# Antibody variants against a ParE-like toxin domain-containing protein

The target is a ParE-like toxin domain-containing protein from unclassified Caudoviricetes.

Target sequence: MEGFVEELIIGRGIEPQIAERATQALRVGVRRAVMASGGRWQQISVGYRHRILLKGDGKAHLLTHEQMNRYLSRRAGNCK

Starting antibody Fv (heavy chain H: and light chain L:, each numbered sequentially): VH: EVTLKESGPALVKPTQTLTLTCTFSGFSGSLSEETAGWIRQPPGKALEWLANIFTKDIKEYNPSLKNRLTISKDTSKNQVVLTMTNMDPVDTATYYCAREKDEAFDVWGQGTMVTVSS VL: DIQMTQSPSSLSASVGDRVTITCLASEDIIDILAWYQQKPGKAPKLLIYAADTLESGVPSRFSGSGSGTDYTLTISSLQPEDFATYYCQQSLGTTVTFGGGTKVEIK

Predicted complex (target, then binder):
Amino acid sequence: MEGFVEELIIGRGIEPQIAERATQALRVGVRRAVMASGGRWQQISVGYRHRILLKGDGKAHLLTHEQMNRYLSRRAGNCK
Amino acid sequence: EVTLKESGPALVKPTQTLTLTCTFSGFSGSLSEETAGWIRQPPGKALEWLANIFTKDIKEYNPSLKNRLTISKDTSKNQVVLTMTNMDPVDTATYYCAREKDEAFDVWGQGTMVTVSS
Amino acid sequence: DIQMTQSPSSLSASVGDRVTITCLASEDIIDILAWYQQKPGKAPKLLIYAADTLESGVPSRFSGSGSGTDYTLTISSLQPEDFATYYCQQSLGTTVTFGGGTKVEIK
């Protein structure tokens, strides 16, 4: 099941308030396809500076926008 | 250019508490915006992460050692302090402080050797 | 807690050789992996972060690759100054784990 998440992995040094918002965003946030993955991965915005990456393996990763962009640019070879 | 220097005792007796200080210099701005950690290395052995302190006083500890470790910042002195309780001879190691940026330790101190012996 | 298995534990090579060192993570670490070089009596030096990004001032003969659980450090043409011990490091989540190290010795 593409949307099923067993675990939210909180990135390094992320403050508890952002982690709480990410937990809520997993339940009710807008999931957008990640085109670099051929649409298999999804992302959710958490405020302006954070993203949740969902790879369909039951794990969600709370990352900064910069971490997400760096990860995606390696996969796509082209990230803004 | 940022530099880090560890200071503390070279010899500690078993059961004593070790206090190590890492002094940051050569940077602009405030230590409150820097992320720092401590890593140790027993002679001839691999690196072992101990603790990090981030912005907003967020702290993370090696789970196997968390009950013995306390990390803090003294931003007025540009220092990061590690306290490790109940020292044992197996804790003999070189202790490094390091800055973390981009999920990696990009600047390291020279290290300080701590021997735990009677 | 994420385990890092680094291999080989040691290797011997000649100047000019291509050297490959591998780290296996116990779970997907989404490229949050760094490589360090350490010479005897010295602090570690960062070579690569984010799996494949070269730290400023590091020679281009060093490169990182891999994804998911499998990551590799490559030295394309080994130089005399590259004889050292190399460590990988993951920092997904709230803990940091180093690999066991790979000692690169001159043949």

All structures and binding effects described here are computed predictions, not laboratory measurements.

## Mutant 1

What follows from changing H:glutamate 60 to aspartate and L:valine 96 to leucine?

Predicted binding is unchanged, so the starting design remains the current lead. The shorter H:Asp60 loses the salt bridge to target Arg12 and the hydrogen bond to target Gly13's backbone, while L:96 still only grazes Arg12. New contacts with that arginine from both CDR3 loops may compensate.

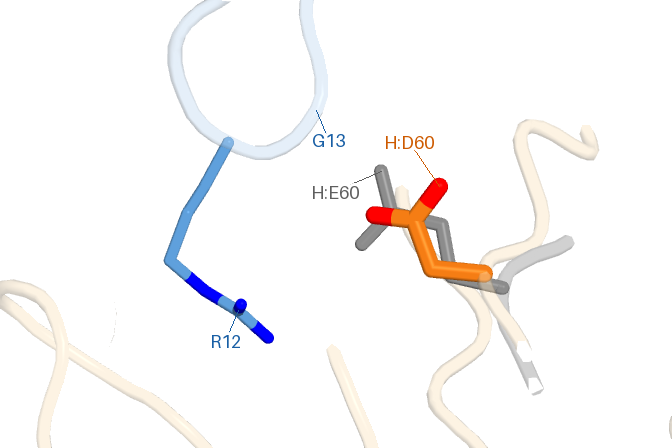
H:Glu60 to Asp beside target Arg12 and Gly13, with the old side chain gray, the new orange and target residues blue. Each close-up shows one of several predicted models, with close polar atoms joined by dashes; the text follows the consensus of the predictions, so the two can differ.

## Mutant 2

What about H:asparagine 52 to aspartate with L:alanine 51 to tryptophan?

The pair ties with the current lead and is set aside. H:Asp52 gains a salt bridge to target Arg12, and L:Trp51 lies against target Arg74 and Arg75. However, L:Asp31 loses its hold on Arg74, possibly cancelling those gains.

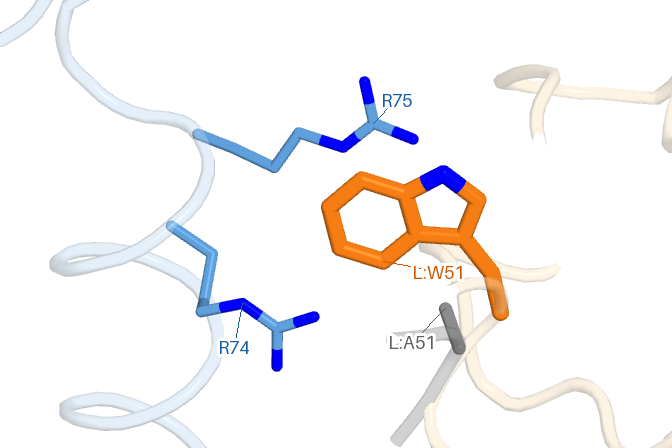
L:Ala51 to Trp beside target Arg74 and Arg75.

## Mutant 3

How does H:glutamate 100 to tryptophan fare?

Predicted binding is sharply reduced. This CDR-H3 glutamate forms a salt bridge with target Arg12, which a bulky, neutral ring cannot replace. The mutant cannot be placed reliably on the target, so lost charge pairing and crowding are only likely explanations.

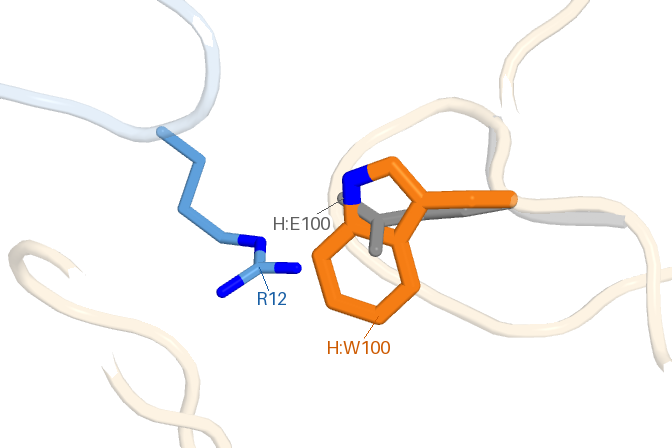
H:Glu100 to Trp, overlaid on the current lead's pose, with target Arg12.

## Mutant 4

What happens on changing L:glutamate 27 to leucine and L:aspartate 28 to phenylalanine?

The mutant is far inferior by the score. In the current lead, these CDR-L1 acids pair with target Lys59 and Lys55, respectively. Hydrophobic replacements presumably forfeit that attraction, though no dependable complex emerges and neither change is tested alone.

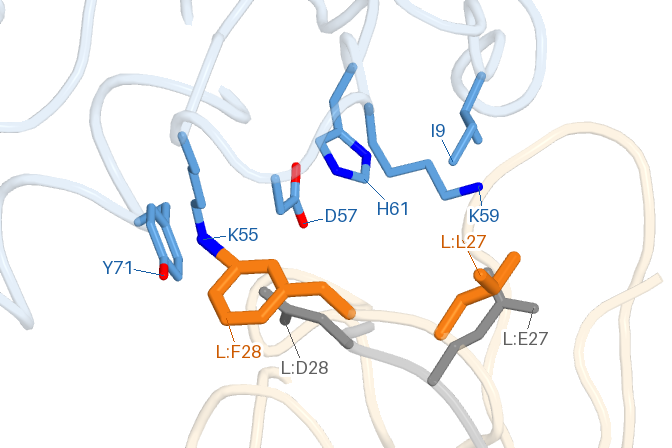
L:Glu27 to Leu and L:Asp28 to Phe near target Lys55, Asp57 and Lys59.

## Mutant 5

What does L:isoleucine 32 to phenylalanine do?

Predicted binding is improved, and this mutant becomes the current lead. The CDR-L1 isoleucine hardly reaches target Leu63, whereas phenylalanine rests against both Leu63 and Gln67. The larger ring probably fills spare room at the interface. Elsewhere, H:Glu103 gains packing against target Arg12 as L:Ser91 loses it.

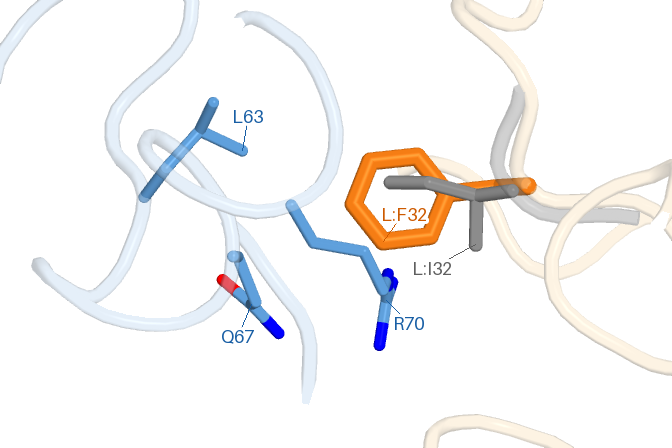
L:Ile32 to Phe with target Leu63, Gln67 and Arg70.

## Mutant 6

How does L:serine 91 to alanine compare?

It is level by the score, and serine stays. Either CDR-L3 residue merely brushes target Arg12, suggesting that the hydroxyl contributes little.

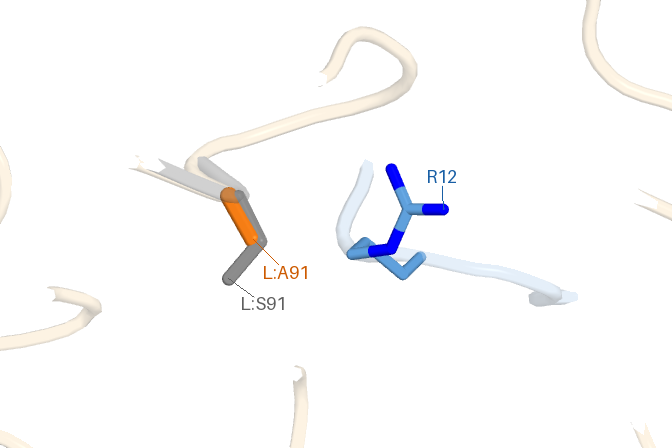
L:Ser91 to Ala beside target Arg12.

## Mutant 7

What comes of changing H:isoleucine 58 to valine?

Predicted binding is unchanged, and the current lead stands. Valine covers target Gly13 and Glu15 as isoleucine does, so the extra carbon at this CDR-H2 position seems dispensable.

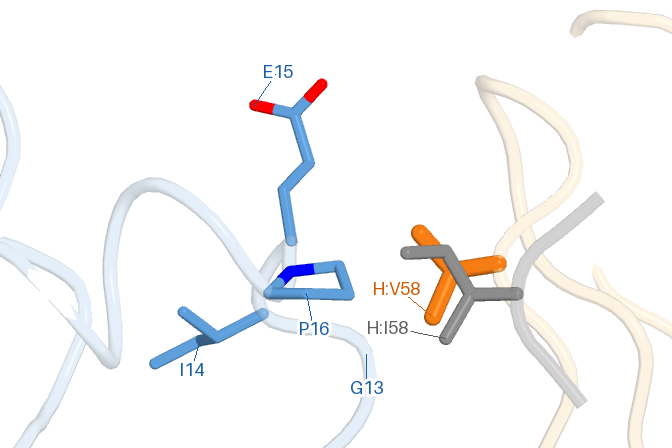
H:Ile58 to Val along target Gly13 through Pro16.

## Mutant 8

What about H:aspartate 102 to asparagine with L:isoleucine 30 to phenylalanine?

Together they greatly reduce predicted binding. H:102 loses its charge while remaining in marginal contact with target Arg70. L:Phe30 keeps target His61 and Tyr71 but trades Leu63 for Leu53 and Lys55, and L:Leu92 loses its packing against target Ile9. This mutant cannot separate the lost charge from the altered packing.

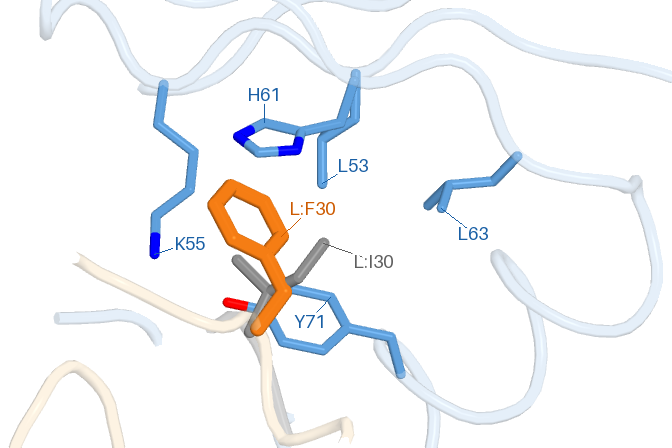
L:Ile30 to Phe among target Leu53, Lys55, His61, Leu63 and Tyr71.

## Mutant 9

How do L:glutamate 27 to aspartate and L:isoleucine 30 to tyrosine fare together?

By the score, they are inferior to the current lead. L:Asp27 preserves the salt bridge to target Lys59, while L:Tyr30 leaves target Leu63 for Leu53 and Lys55. The ring may fit less well, although the shorter acid could also contribute.

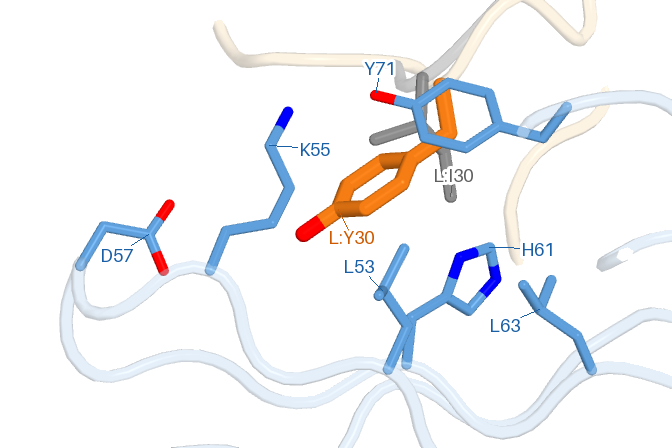
L:Ile30 to Tyr among target Leu53, Lys55, His61, Leu63 and Tyr71.

## Mutant 10

What is the effect of L:threonine 53 to glutamate?

Predicted binding holds steady, and threonine is kept. This CDR-L2 threonine hydrogen-bonds to target Arg74, which glutamate only skims. An acid near an arginine does not guarantee a salt bridge.

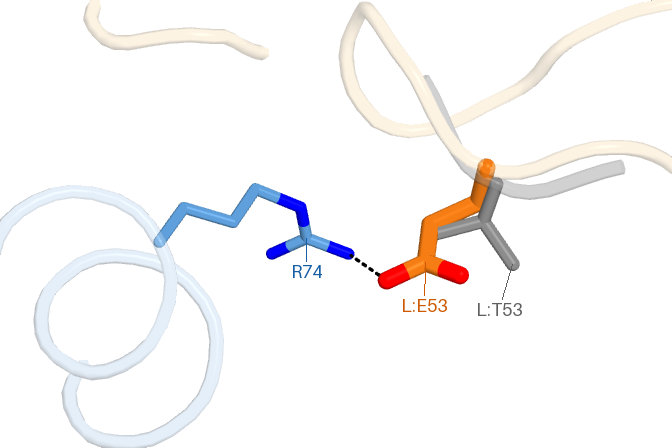
L:Thr53 to Glu beside target Arg74.

## Mutant 11

What follows from L:isoleucine 30 to valine plus L:aspartate 31 to tryptophan?

The result is far inferior by the score. The smaller L:Val30 gives up close packing with target His61, Leu63 and Tyr71. L:Trp31 lies against target Trp41, Tyr71 and Arg75, but the salt bridge to Arg75 is gone. The added aromatic surface apparently cannot repay these combined losses.

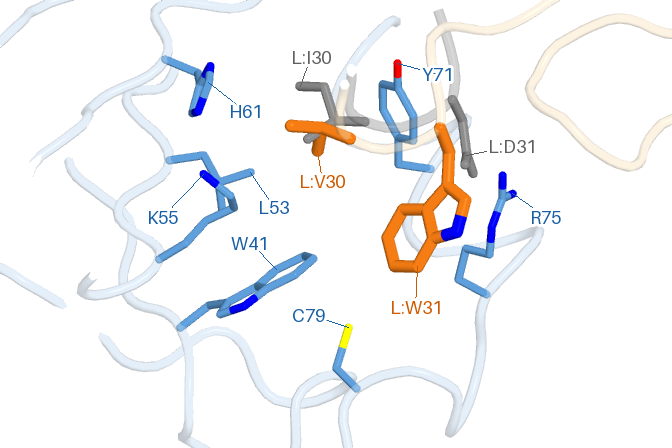
L:Ile30 to Val and L:Asp31 to Trp near target Trp41, His61, Tyr71 and Arg75.

## Mutant 12

How does H:isoleucine 58 to leucine combine with H:glutamate 103 to aspartate?

Predicted binding is unchanged, as is the current lead. H:Leu58 stays on target Gly13 and shifts from Glu15 to Ile14. H:Asp103 stops packing against target Arg12 but retains the hydrogen bond to Gln67 and salt bridge to Arg70, which may be enough.

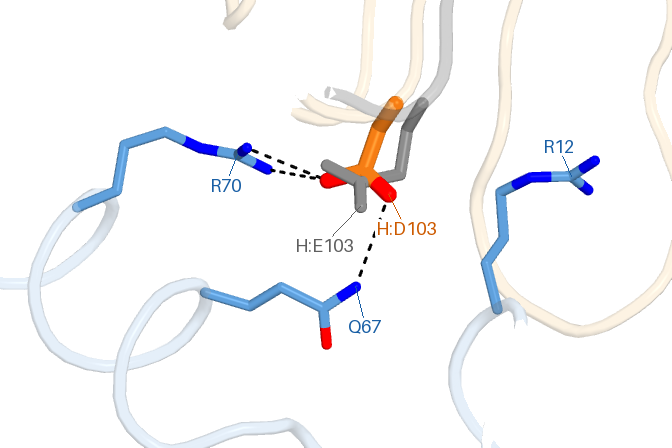
H:Glu103 to Asp with target Arg12, Gln67 and Arg70.

## Mutant 13

What does H:glutamate 103 to aspartate do alone?

It scores about the same as the current lead, which stays. The shorter acid again keeps its polar links to target Gln67 and Arg70, suggesting that the carboxylate matters more than side-chain length.

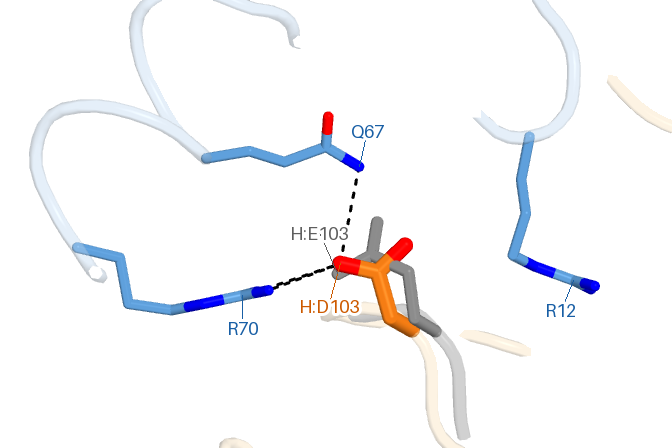
H:Glu103 to Asp beside target Arg12, Gln67 and Arg70.

## Mutant 14

What about H:glutamate 103 to aspartate with L:glycine 93 to threonine?

This pair is superior by the score and joins L:Phe32 in the current lead. H:Asp103 now forms salt bridges with both target Arg12 and Arg70 and still hydrogen-bonds to Gln67, although H:Glu60 loses its salt bridge to Arg12.

Since aspartate alone is neutral, threonine appears to make the difference, at least in this pairing. Like glycine, it only grazes the target around Ile9 and Arg12, so its own contacts do not explain the gain. It may act by restricting CDR-L3's flexibility.

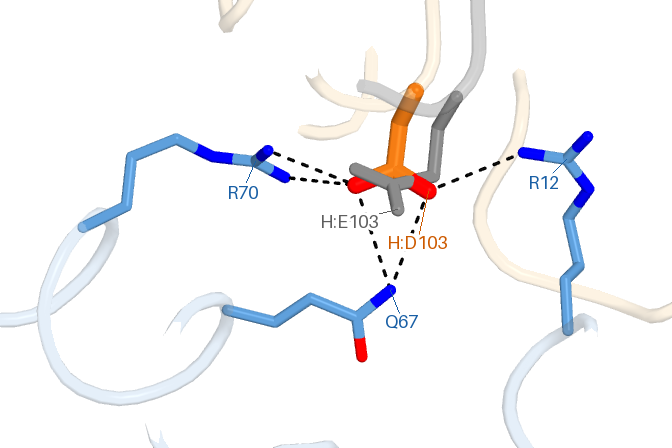
H:Glu103 to Asp near target Arg12, Gln67 and Arg70.

## Mutant 15

How does L:alanine 50 to tryptophan fare?

With predicted binding unchanged, alanine stays. Tryptophan keeps the packing against target Arg70, extends it to Gln67 and adds a backbone hydrogen bond with Arg74. Meanwhile, H:Asp102 and H:Asp103 lose their polar links to Arg70, plausibly offsetting the benefit.

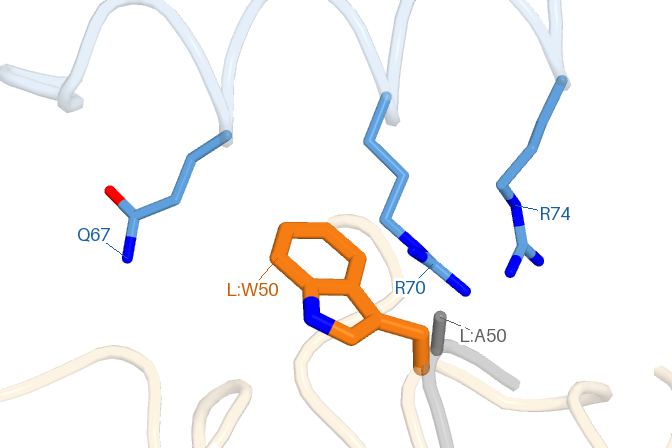
L:Ala50 to Trp with target Gln67, Arg70 and Arg74.

## Mutant 16

What happens with H:glutamate 60 to threonine and L:threonine 94 to glutamate?

Predicted binding is reduced. H:Thr60 loses the packing against target Arg12 and the hydrogen bond to Gly13, while L:Glu94 stays peripheral and forms no salt bridge. Mutant 1 tolerates losing the H:60 contacts, so that loss may not be the whole explanation.

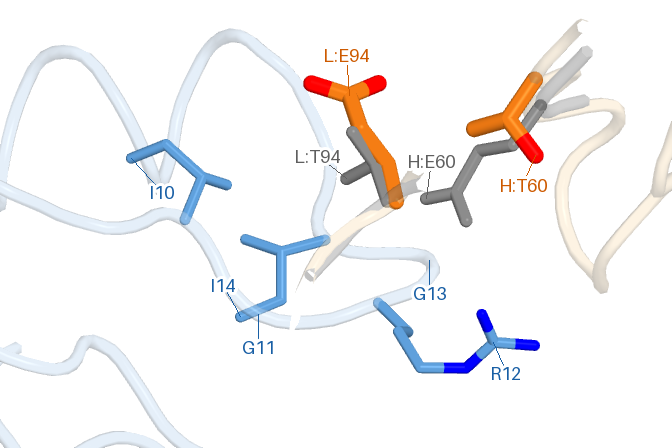
H:Glu60 to Thr and L:Thr94 to Glu along target Ile10 through Ile14.

## Mutant 17

What comes of H:asparagine 52 to glutamate with L:isoleucine 30 to phenylalanine?

The mutant is level by the score and is not adopted. H:Glu52 gains a salt bridge to target Arg12 as H:Glu60 loses its contacts. L:Phe30 again trades target Leu63 for Leu53 and Lys55. Its tolerance here points toward H:Asn102 as the liability in mutant 8, though the new salt bridge or the different lead could mask a cost.

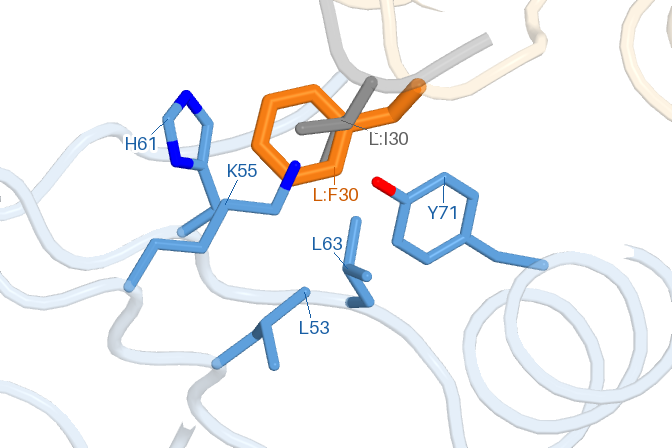
L:Ile30 to Phe with target Leu53, Lys55, His61, Leu63 and Tyr71.

## What this target wants from a binder

Mutant 14 is the best design overall, with predicted binding greatly improved over the start. It carries L:isoleucine 32 to phenylalanine, H:glutamate 103 to aspartate and L:glycine 93 to threonine.

Final sequence: VH: EVTLKESGPALVKPTQTLTLTCTFSGFSGSLSEETAGWIRQPPGKALEWLANIFTKDIKEYNPSLKNRLTISKDTSKNQVVLTMTNMDPVDTATYYCAREKDDAFDVWGQGTMVTVSS VL: DIQMTQSPSSLSASVGDRVTITCLASEDIIDFLAWYQQKPGKAPKLLIYAADTLESGVPSRFSGSGSGTDYTLTISSLQPEDFATYYCQQSLTTTVTFGGGTKVEIK

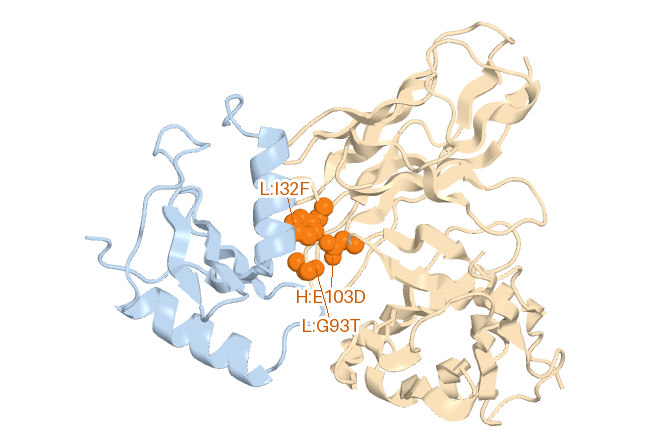
The final complex, with the target pale blue, the binder pale orange and side chains that differ from the start as orange spheres.

The predictions favor acids facing this target's arginines and lysines. H:Glu100 and H:Asp103 engage target Arg12, with H:Asp103 also reaching Arg70. L:Glu27, L:Asp28, L:Asp31 and L:Asp52 pair with target Lys59, Lys55, Arg75 and Arg74, respectively.

Between these charges, they favor hydrophobic packing: phenylalanine at L:32 against target Leu63 and Gln67, and isoleucine at L:30 against target His61, Leu63 and Tyr71. H:Phe54 and an aliphatic residue at H:58 cover the target loop around Gly13, and L:Thr93 is favored alongside H:Asp103.

The predictions argue against replacing salt-bridging acids with bulky hydrophobic residues. Neutralizing H:Asp102, removing the H:60 acid or resizing L:30 also looks risky, though that evidence comes from paired changes. New contacts that displace existing ones often bring no predicted gain.